Biochemist: The target is the SUKH-4 immunity protein of a toxin-antitoxin system from Actinomycetes.

Target sequence: MLTARTLAEAQTYLSLLAAADDAPDAARPGPPETSLTEGEEAWTVHSELSDLAVPYASEHAARTLGVIFGLGVSQLVDAGQWILIAGTYARRALDADLAYTGEPGQDRRTVELNWQFAAEAVGEAIKFLPEDADRLPDDAFWSDLGVQLQREQPQRITRAQLTDDHEYYTGTLEDFRLLYGESS

Starting minibinder: MSAAEVFEGFVRLFEFPVRELNEQKREVERLIREGDPRAERELEKYEKRRKRAFRRLLRLIKIIANMWPGDEQLKRNLEGLYRRIERTFNS

Backbone model:
Amino acid sequence: MLTARTLAEAQTYLSLLAAADDAPDAARPGPPETSLTEGEEAWTVHSELSDLAVPYASEHAARTLGVIFGLGVSQLVDAGQWILIAGTYARRALDADLAYTGEPGQDRRTVELNWQFAAEAVGEAIKFLPEDADRLPDDAFWSDLGVQLQREQPQRITRAQLTDDHEYYTGTLEDFRLLYGESS
Amino acid sequence: MSAAEVFEGFVRLFEFPVRELNEQKREVERLIREGDPRAERELEKYEKRRKRAFRRLLRLIKIIANMWPGDEQLKRNLEGLYRRIERTFNS
């Protein structure tokens, strides 16, 4: 049974499996249905596609440090998949941001969460980057989608592009929060 | 949304901060003309907000361009909008 660092990473992985399950029915557009059972040291996330263990200690450490997907480098989702996930969240964030005018009743949280998830997903890809490297190494890619992205879109795996994307997503979230100025 | 729809949405988003900032600028100018003691603080608030709005719009241009890197029509449209934003916020 595979292990995810957090429940968020587990859901991310299952969504990637659902998308890669080729020619999915048009009636199955969302993430797969899951159920959760509690063990002594970990949850088990159950789905039709896979079962994943999520250690309580790993989830709580991530929550303590305020990170979404987990501490350390993912062994479940490769760098190319993280880049694709970031793009998906960024596109959702952009669509919601462009529709948001600050009027009462509009969903501010959707804009903020999607920009935050996009930034955090780029951050996960950056963790695969050695300190002195200008691009992600070959061993950061092991999935079909990740290897394909590495081969077909090599400009997306550079330190320069990853650093820019992370700054753009983080910065636009900060700018959005400052522009609409709502305090807690 | 398509690239064209995104660009149209972004043009509308640009127009919102322009209106808000123009109203704020007019109020600051009024305070200066009247010698109001709040004028200096309100000018600082306006300048910070203007710079933030400019920065946000430039970041969004980069994000949008990266989503459709091979779309030459979108690239030209964004370059035109960048110049319009620059004239509006830096003039």
């Amino acid at each position: 049974m595979l292990t995810a660092r957090t429940l968020a990473e587990a859901q991310t992985y299952l969504s990637l499996l659902a998308a890669a399950d080729d020619a999915p029915d048009a009636a199955r557009p969302g993430p797969p249905e899951t159920s959760l059972t509690e063990g002594e040291e970990a949850w088990t996330v159950h789905s039709e596609l896979s079962d994943l263990a999520v250690p309580y200690a790993s989830e709580h450490a991530a929550r303590t440090l305020g990170v979404i997907f987990g501490l350390g480098v993912s062994q479940l989702v490769d760098a190319g998949q993280w880049i694709l996930i970031a793009g998906t969240y960024a596109r959702r964030a952009l669509d919601a941001d462009l529709a948001y005018t600050g009027e009462p009743g509009q969903d501010r949280r959707t804009v903020e969460l999607n920009w935050q998830f996009a930034a955090e997903a780029v951050g996960e890809a950056i963790k695969f980057l050695p300190e002195d490297a200008d691009r992600l190494p070959d061993d950061a890619f092991w999935s079909d989608l990740g290897v394909q992205l590495q081969r077909e879109q090599p400009q997306r795996i550079t330190r320069a592009q990853l650093t820019d994307d992370h700054e753009y997503y983080t910065g636009t979230l900060e700018d959005f929060r400052l522009l609409y100025g709502e305090s807690s | 949304m398509s690239a064209a729809e995104v660009f149209e949405g972004f043009v509308r988003l640009f127009e919102f901060p322009v209106r808000e900032l123009n109203e704020q600028k007019r109020e600051v100018e009024r305070l200066i003309r009247e010698g109001d003691p709040r004028a200096e603080r309100e000018l600082e608030k306006y300048e910070k907000r203007r710079k933030r709005a400019f920065r946000r719009l430039l970041r969004l241009i980069k994000i949008i361009a990266n989503m459709w890197p091979g779309d030459e029509q979108l690239k030209r449209n964004l370059e035109g909008l960048y110049r319009r934003i620059e004239r509006t916020f830096n003039s």

Structural biologist: All structures and binding changes here are computed rather than measured, reflecting how a prediction model judges each variant's interface.

Biochemist: What does Phe10Leu do in the binder's first helix?

Structural biologist: Predicted affinity rises, making this variant the reference, the design we build on and compare against. Phe10 rests against target Leu98, whereas the smaller leucine only grazes it, and binder Leu13 loses its packing there too. These contacts don't explain the gain.

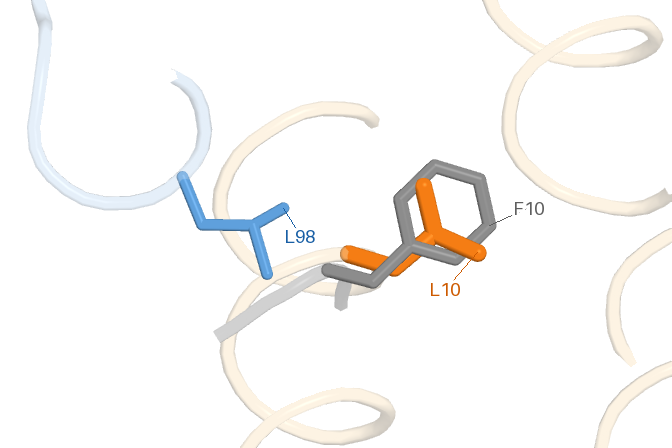
Phe10Leu beside target Leu98, with the old side chain gray, the new one orange and target residues blue. In every panel, a dashed line is a polar contact in that particular model; a bond that most other predictions lack is treated as absent in the text.

Biochemist: And Arg56Phe, in the second helix?

Structural biologist: It ranks worse. The ring lies against target Thr172, Asp175, Phe176 and Leu179, but arginine's salt bridge to target Asp97 disappears, and binder Ile63 loses contact with Thr172. In this setting, the new packing apparently fails to cover those losses.

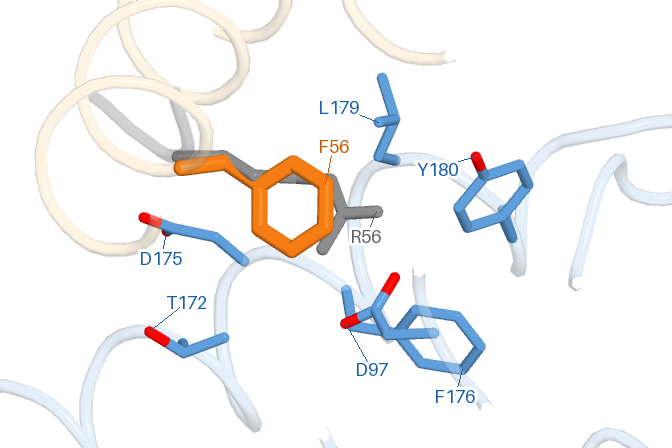
Arg56Phe among target Asp97, Thr172, Asp175, Phe176 and Leu179.

Biochemist: What about Asn66His, further along that helix?

Structural biologist: It is predicted to be tolerated, without benefit, so Asn66 stays. Asparagine hardly reaches the target, while histidine meets target Asp164 and Tyr168 and hydrogen-bonds to Asp165. The binder also shifts, trading contacts elsewhere, so gains and losses may cancel.

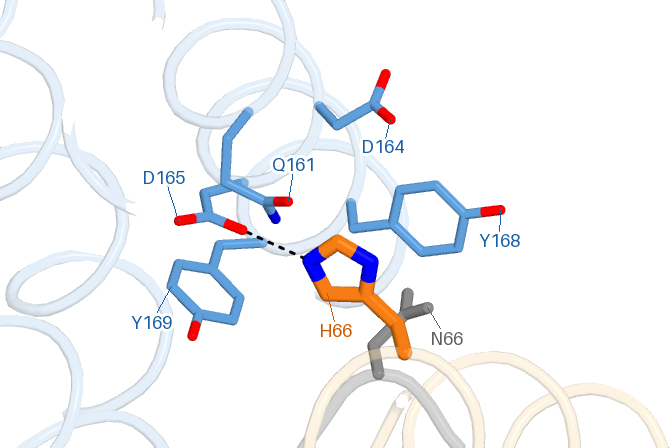
Asn66His near target Asp164, Asp165 and Tyr168, with the old binder overlaid on the new pose.

Biochemist: How does Val6Tyr fare in the first helix?

Structural biologist: Predicted affinity falls. Valine contacts target Leu98; tyrosine adds Leu94 and a hydrogen bond to Asp95. However, target Arg91 loses both its hydrogen bond to the backbone of binder Met1 and its contact with binder Trp68. The bulky ring may unsettle its neighbors.

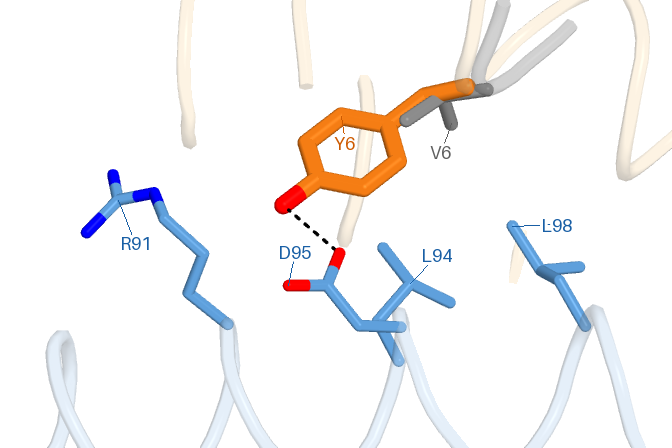
Val6Tyr with target Arg91, Leu94, Asp95 and Leu98.

Biochemist: Suppose the second helix takes Arg55Leu, Lys62Val and Asn66Thr together?

Structural biologist: That combination is predicted to be damaging. Leu55 cannot keep arginine's salt bridge to target Asp175, and binder Arg59 loses its hydrogen bond to the backbone of target Gly171. Val62 still meets target Tyr168, and position 66 remains peripheral. The lost polar interactions are plausible causes, though no substitution is isolated.

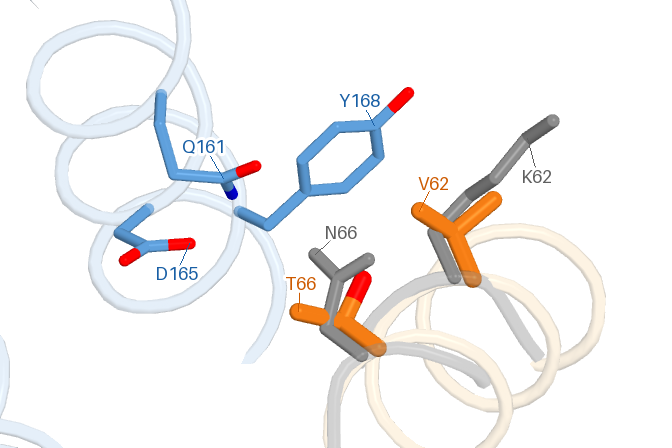
Asn66Thr and Lys62Val near target Gln161, Asp165 and Tyr168.

Biochemist: What about combining Val6Ala, Arg52Thr and Arg56Phe?

Structural biologist: Predicted affinity increases, and all three enter the reference. Ala6 largely withdraws from target Leu98. Where Arg52 contacts target Leu178, threonine also reaches Asp175 and Leu179. Phe56 gives up the salt bridge but nestles among target Asp97, Thr172, Asp175, Phe176 and Leu179. Since Arg56Phe alone ranks worse, context matters. A shorter residue one helical turn away may help the ring settle, but the contributions can't be separated.

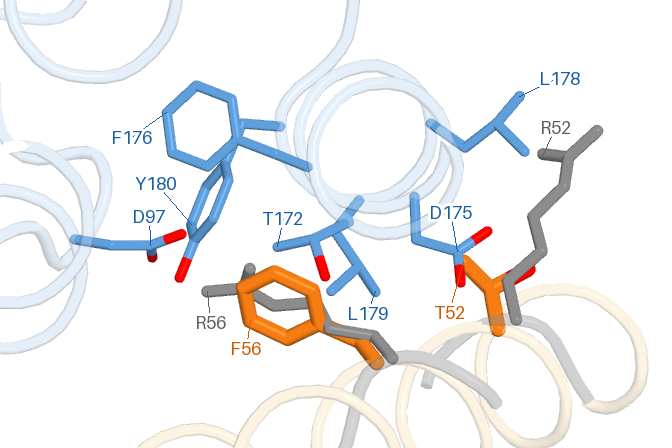
Arg56Phe and Arg52Thr with target Asp97, Thr172, Asp175, Phe176, Leu178 and Leu179.

Biochemist: Back in the first helix, what follows from Phe16Arg?

Structural biologist: The ranking hardly moves, so Phe16 remains. Either side chain touches Thr101 in a target loop, suggesting that arginine's hydrocarbon stem can stand in for the ring.

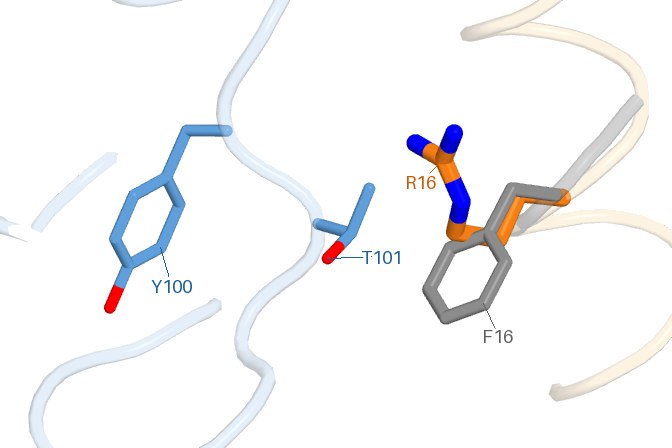
Phe16Arg beside target Tyr100 and Thr101.

Biochemist: And Thr52Ser, Arg59Ala and Met67Phe, all in the second helix?

Structural biologist: Together they rank worse. Ser52 hydrogen-bonds to target Asp175 but lets go of Leu179. Ala59 forfeits arginine's salt bridge to Asp175 and its hydrogen bond to the target's Gly171 backbone. Phe67 keeps methionine's target partners, Ala90, Arg91 and Leu94. Removing Arg59 looks costly, although the other substitutions could contribute.

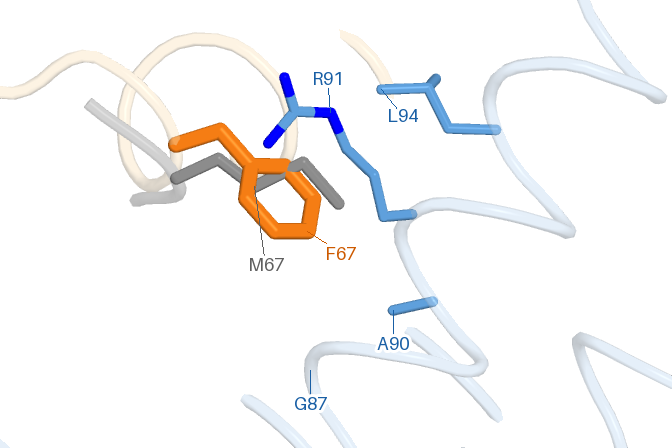
Met67Phe facing target Gly87, Ala90, Arg91 and Leu94.

Biochemist: What happens with Leu13Pro?

Structural biologist: Predicted affinity falls sharply. Leu13 only skims target Asp97, Leu98, Tyr100 and Tyr180 in the reference, and proline does contact Leu98, so lost packing is a poor explanation. Proline lacks the backbone amide hydrogen used in helical hydrogen bonding, and probably strains the first helix.

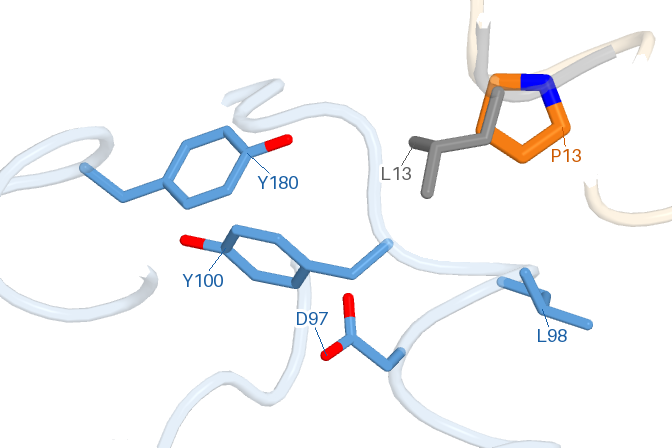
Leu13Pro near target Asp97, Leu98, Tyr100 and Tyr180.

Biochemist: And Leu31Met, later in that helix?

Structural biologist: Predicted affinity is essentially unchanged, and the reference stands. Neither residue makes lasting contact with the target, which fits a neutral exchange of similar hydrophobic side chains.

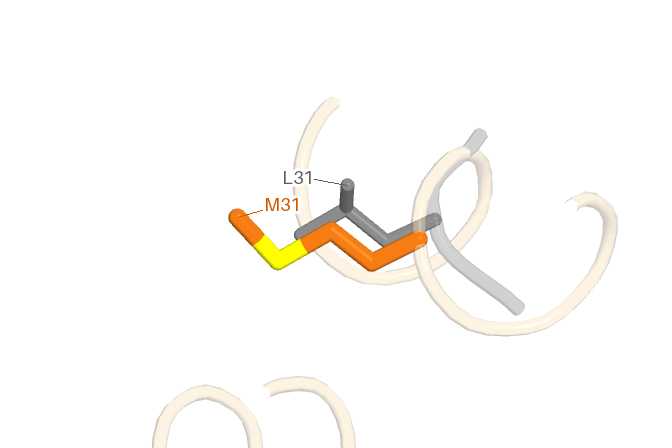
Leu31Met, with no target residue close enough to be drawn.

Biochemist: How does Phe56Met compare?

Structural biologist: It ranks about level, so phenylalanine stays. Methionine retains target Asp175, Phe176 and Leu179 while giving up Asp97 and Thr172. Its long, flexible side chain seems to cover enough of this partly hydrophobic patch.

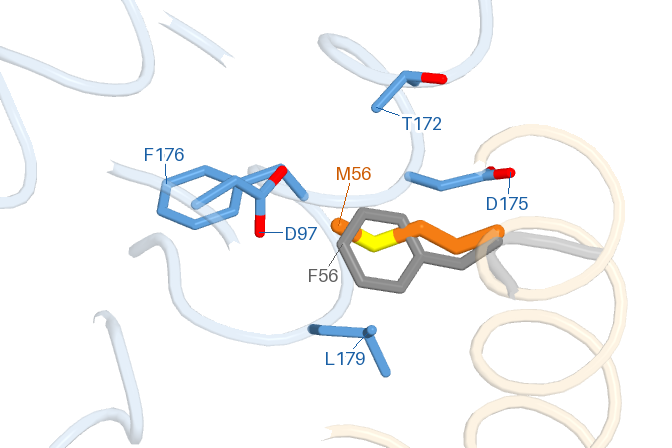
Phe56Met among target Asp97, Thr172, Asp175, Phe176 and Leu179.

Biochemist: What about nearby Ala53Val?

Structural biologist: It is predicted to be tolerated, but isn't carried forward. Alanine and valine both merely brush target Leu179, so the added bulk apparently finds little to do.

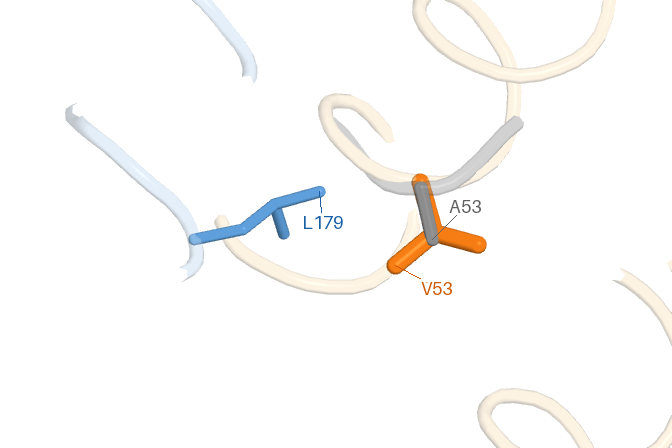
Ala53Val beside target Leu179.

Biochemist: What does Met67Trp do?

Structural biologist: It is predicted to be severely damaging. Both residues sit against Ala90, Arg91 and Leu94 on a target helix, so the contacts alone don't explain it. The large, rigid indole may fit poorly where methionine can bend to the surface.

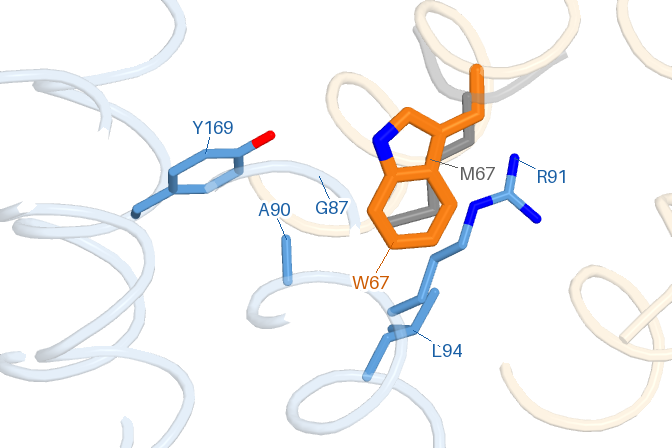
Met67Trp with target Gly87, Ala90, Arg91, Leu94 and Tyr169.

Biochemist: And Phe56Leu?

Structural biologist: Predicted affinity decreases. Leucine holds none of the ring's target contacts consistently, and binder Arg59 loses its hydrogen bond to target Gly171. Given that methionine is tolerated, hydrophobicity alone seems insufficient: shorter, branched leucine may lack the reach or shape.

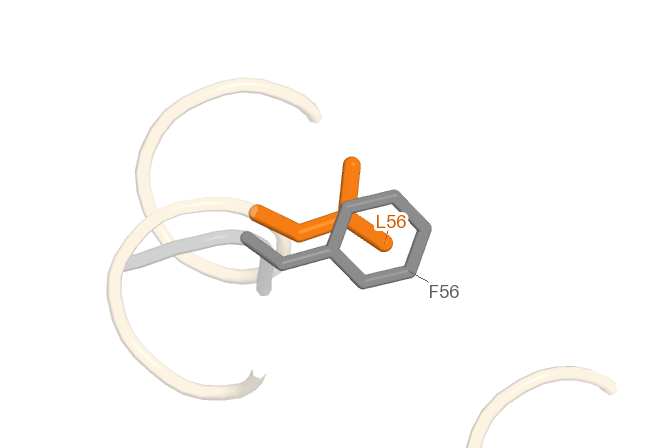
Phe56Leu, with the old binder overlaid on the new pose and no target residue near enough to be drawn.

Biochemist: How does Pro17Leu fare in the first helix?

Structural biologist: It ranks better and joins the reference. Proline has no persistent target contact, and leucine only grazes target Leu179 and Tyr180. With so little new packing, the benefit may come from a more regular helix.

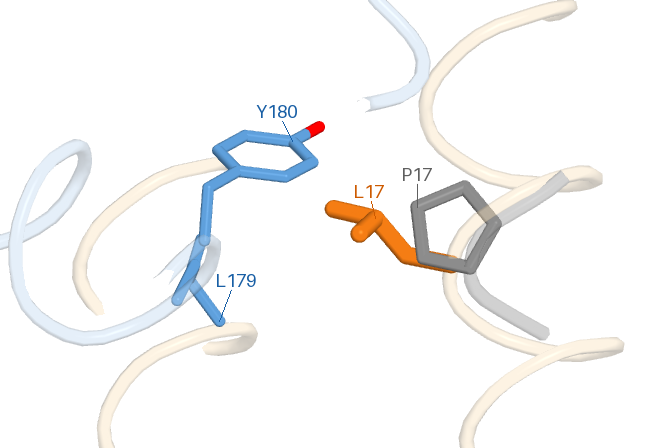
Pro17Leu near target Leu179 and Tyr180.

Biochemist: Which design ranks best overall?

Structural biologist: The one carrying Val6Ala, Phe10Leu, Pro17Leu, Arg52Thr and Arg56Phe. It ranks far better than the start, and its interface is predicted with confidence.

Final sequence: MSAAEAFEGLVRLFEFLVRELNEQKREVERLIREGDPRAERELEKYEKRRKTAFRFLLRLIKIIANMWPGDEQLKRNLEGLYRRIERTFNS

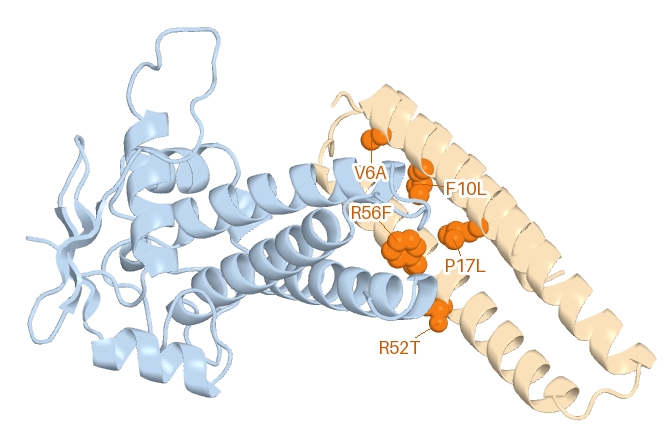
The final complex, with the target pale blue, the binder pale orange and side chains that differ from the start as orange spheres.

Biochemist: So what does this target want from a binder?

Structural biologist: The predictions favor an interface carried mainly by the binder's second helix, pairing positive charge with well-fitted hydrophobic groups. Binder Arg55 and Arg59 form salt bridges to target Asp175, with Arg59 also engaging Glu167 and the Gly171 backbone. Binder Arg49 hydrogen-bonds to the backbone of target Leu179. Alongside Ala6 and Thr52, position 56 suits phenylalanine or methionine against target Phe176 and Leu179.

Binder Leu60 and Ile63 supply aliphatic packing against target Trp115, and Lys62 and Ile63 lie against target Tyr168. Binder Ile64 and flexible Met67 cover target Leu94. From the first helix, Leu10 and Leu13 meet target Leu98, while phenylalanine or arginine at position 16 meets target Thr101.

The predictions disfavor proline at binder positions 13 and 17, tyrosine at 6, leucine at 56 and tryptophan at 67. They also suggest keeping Arg55 and Arg59, though that evidence comes only from combined substitutions.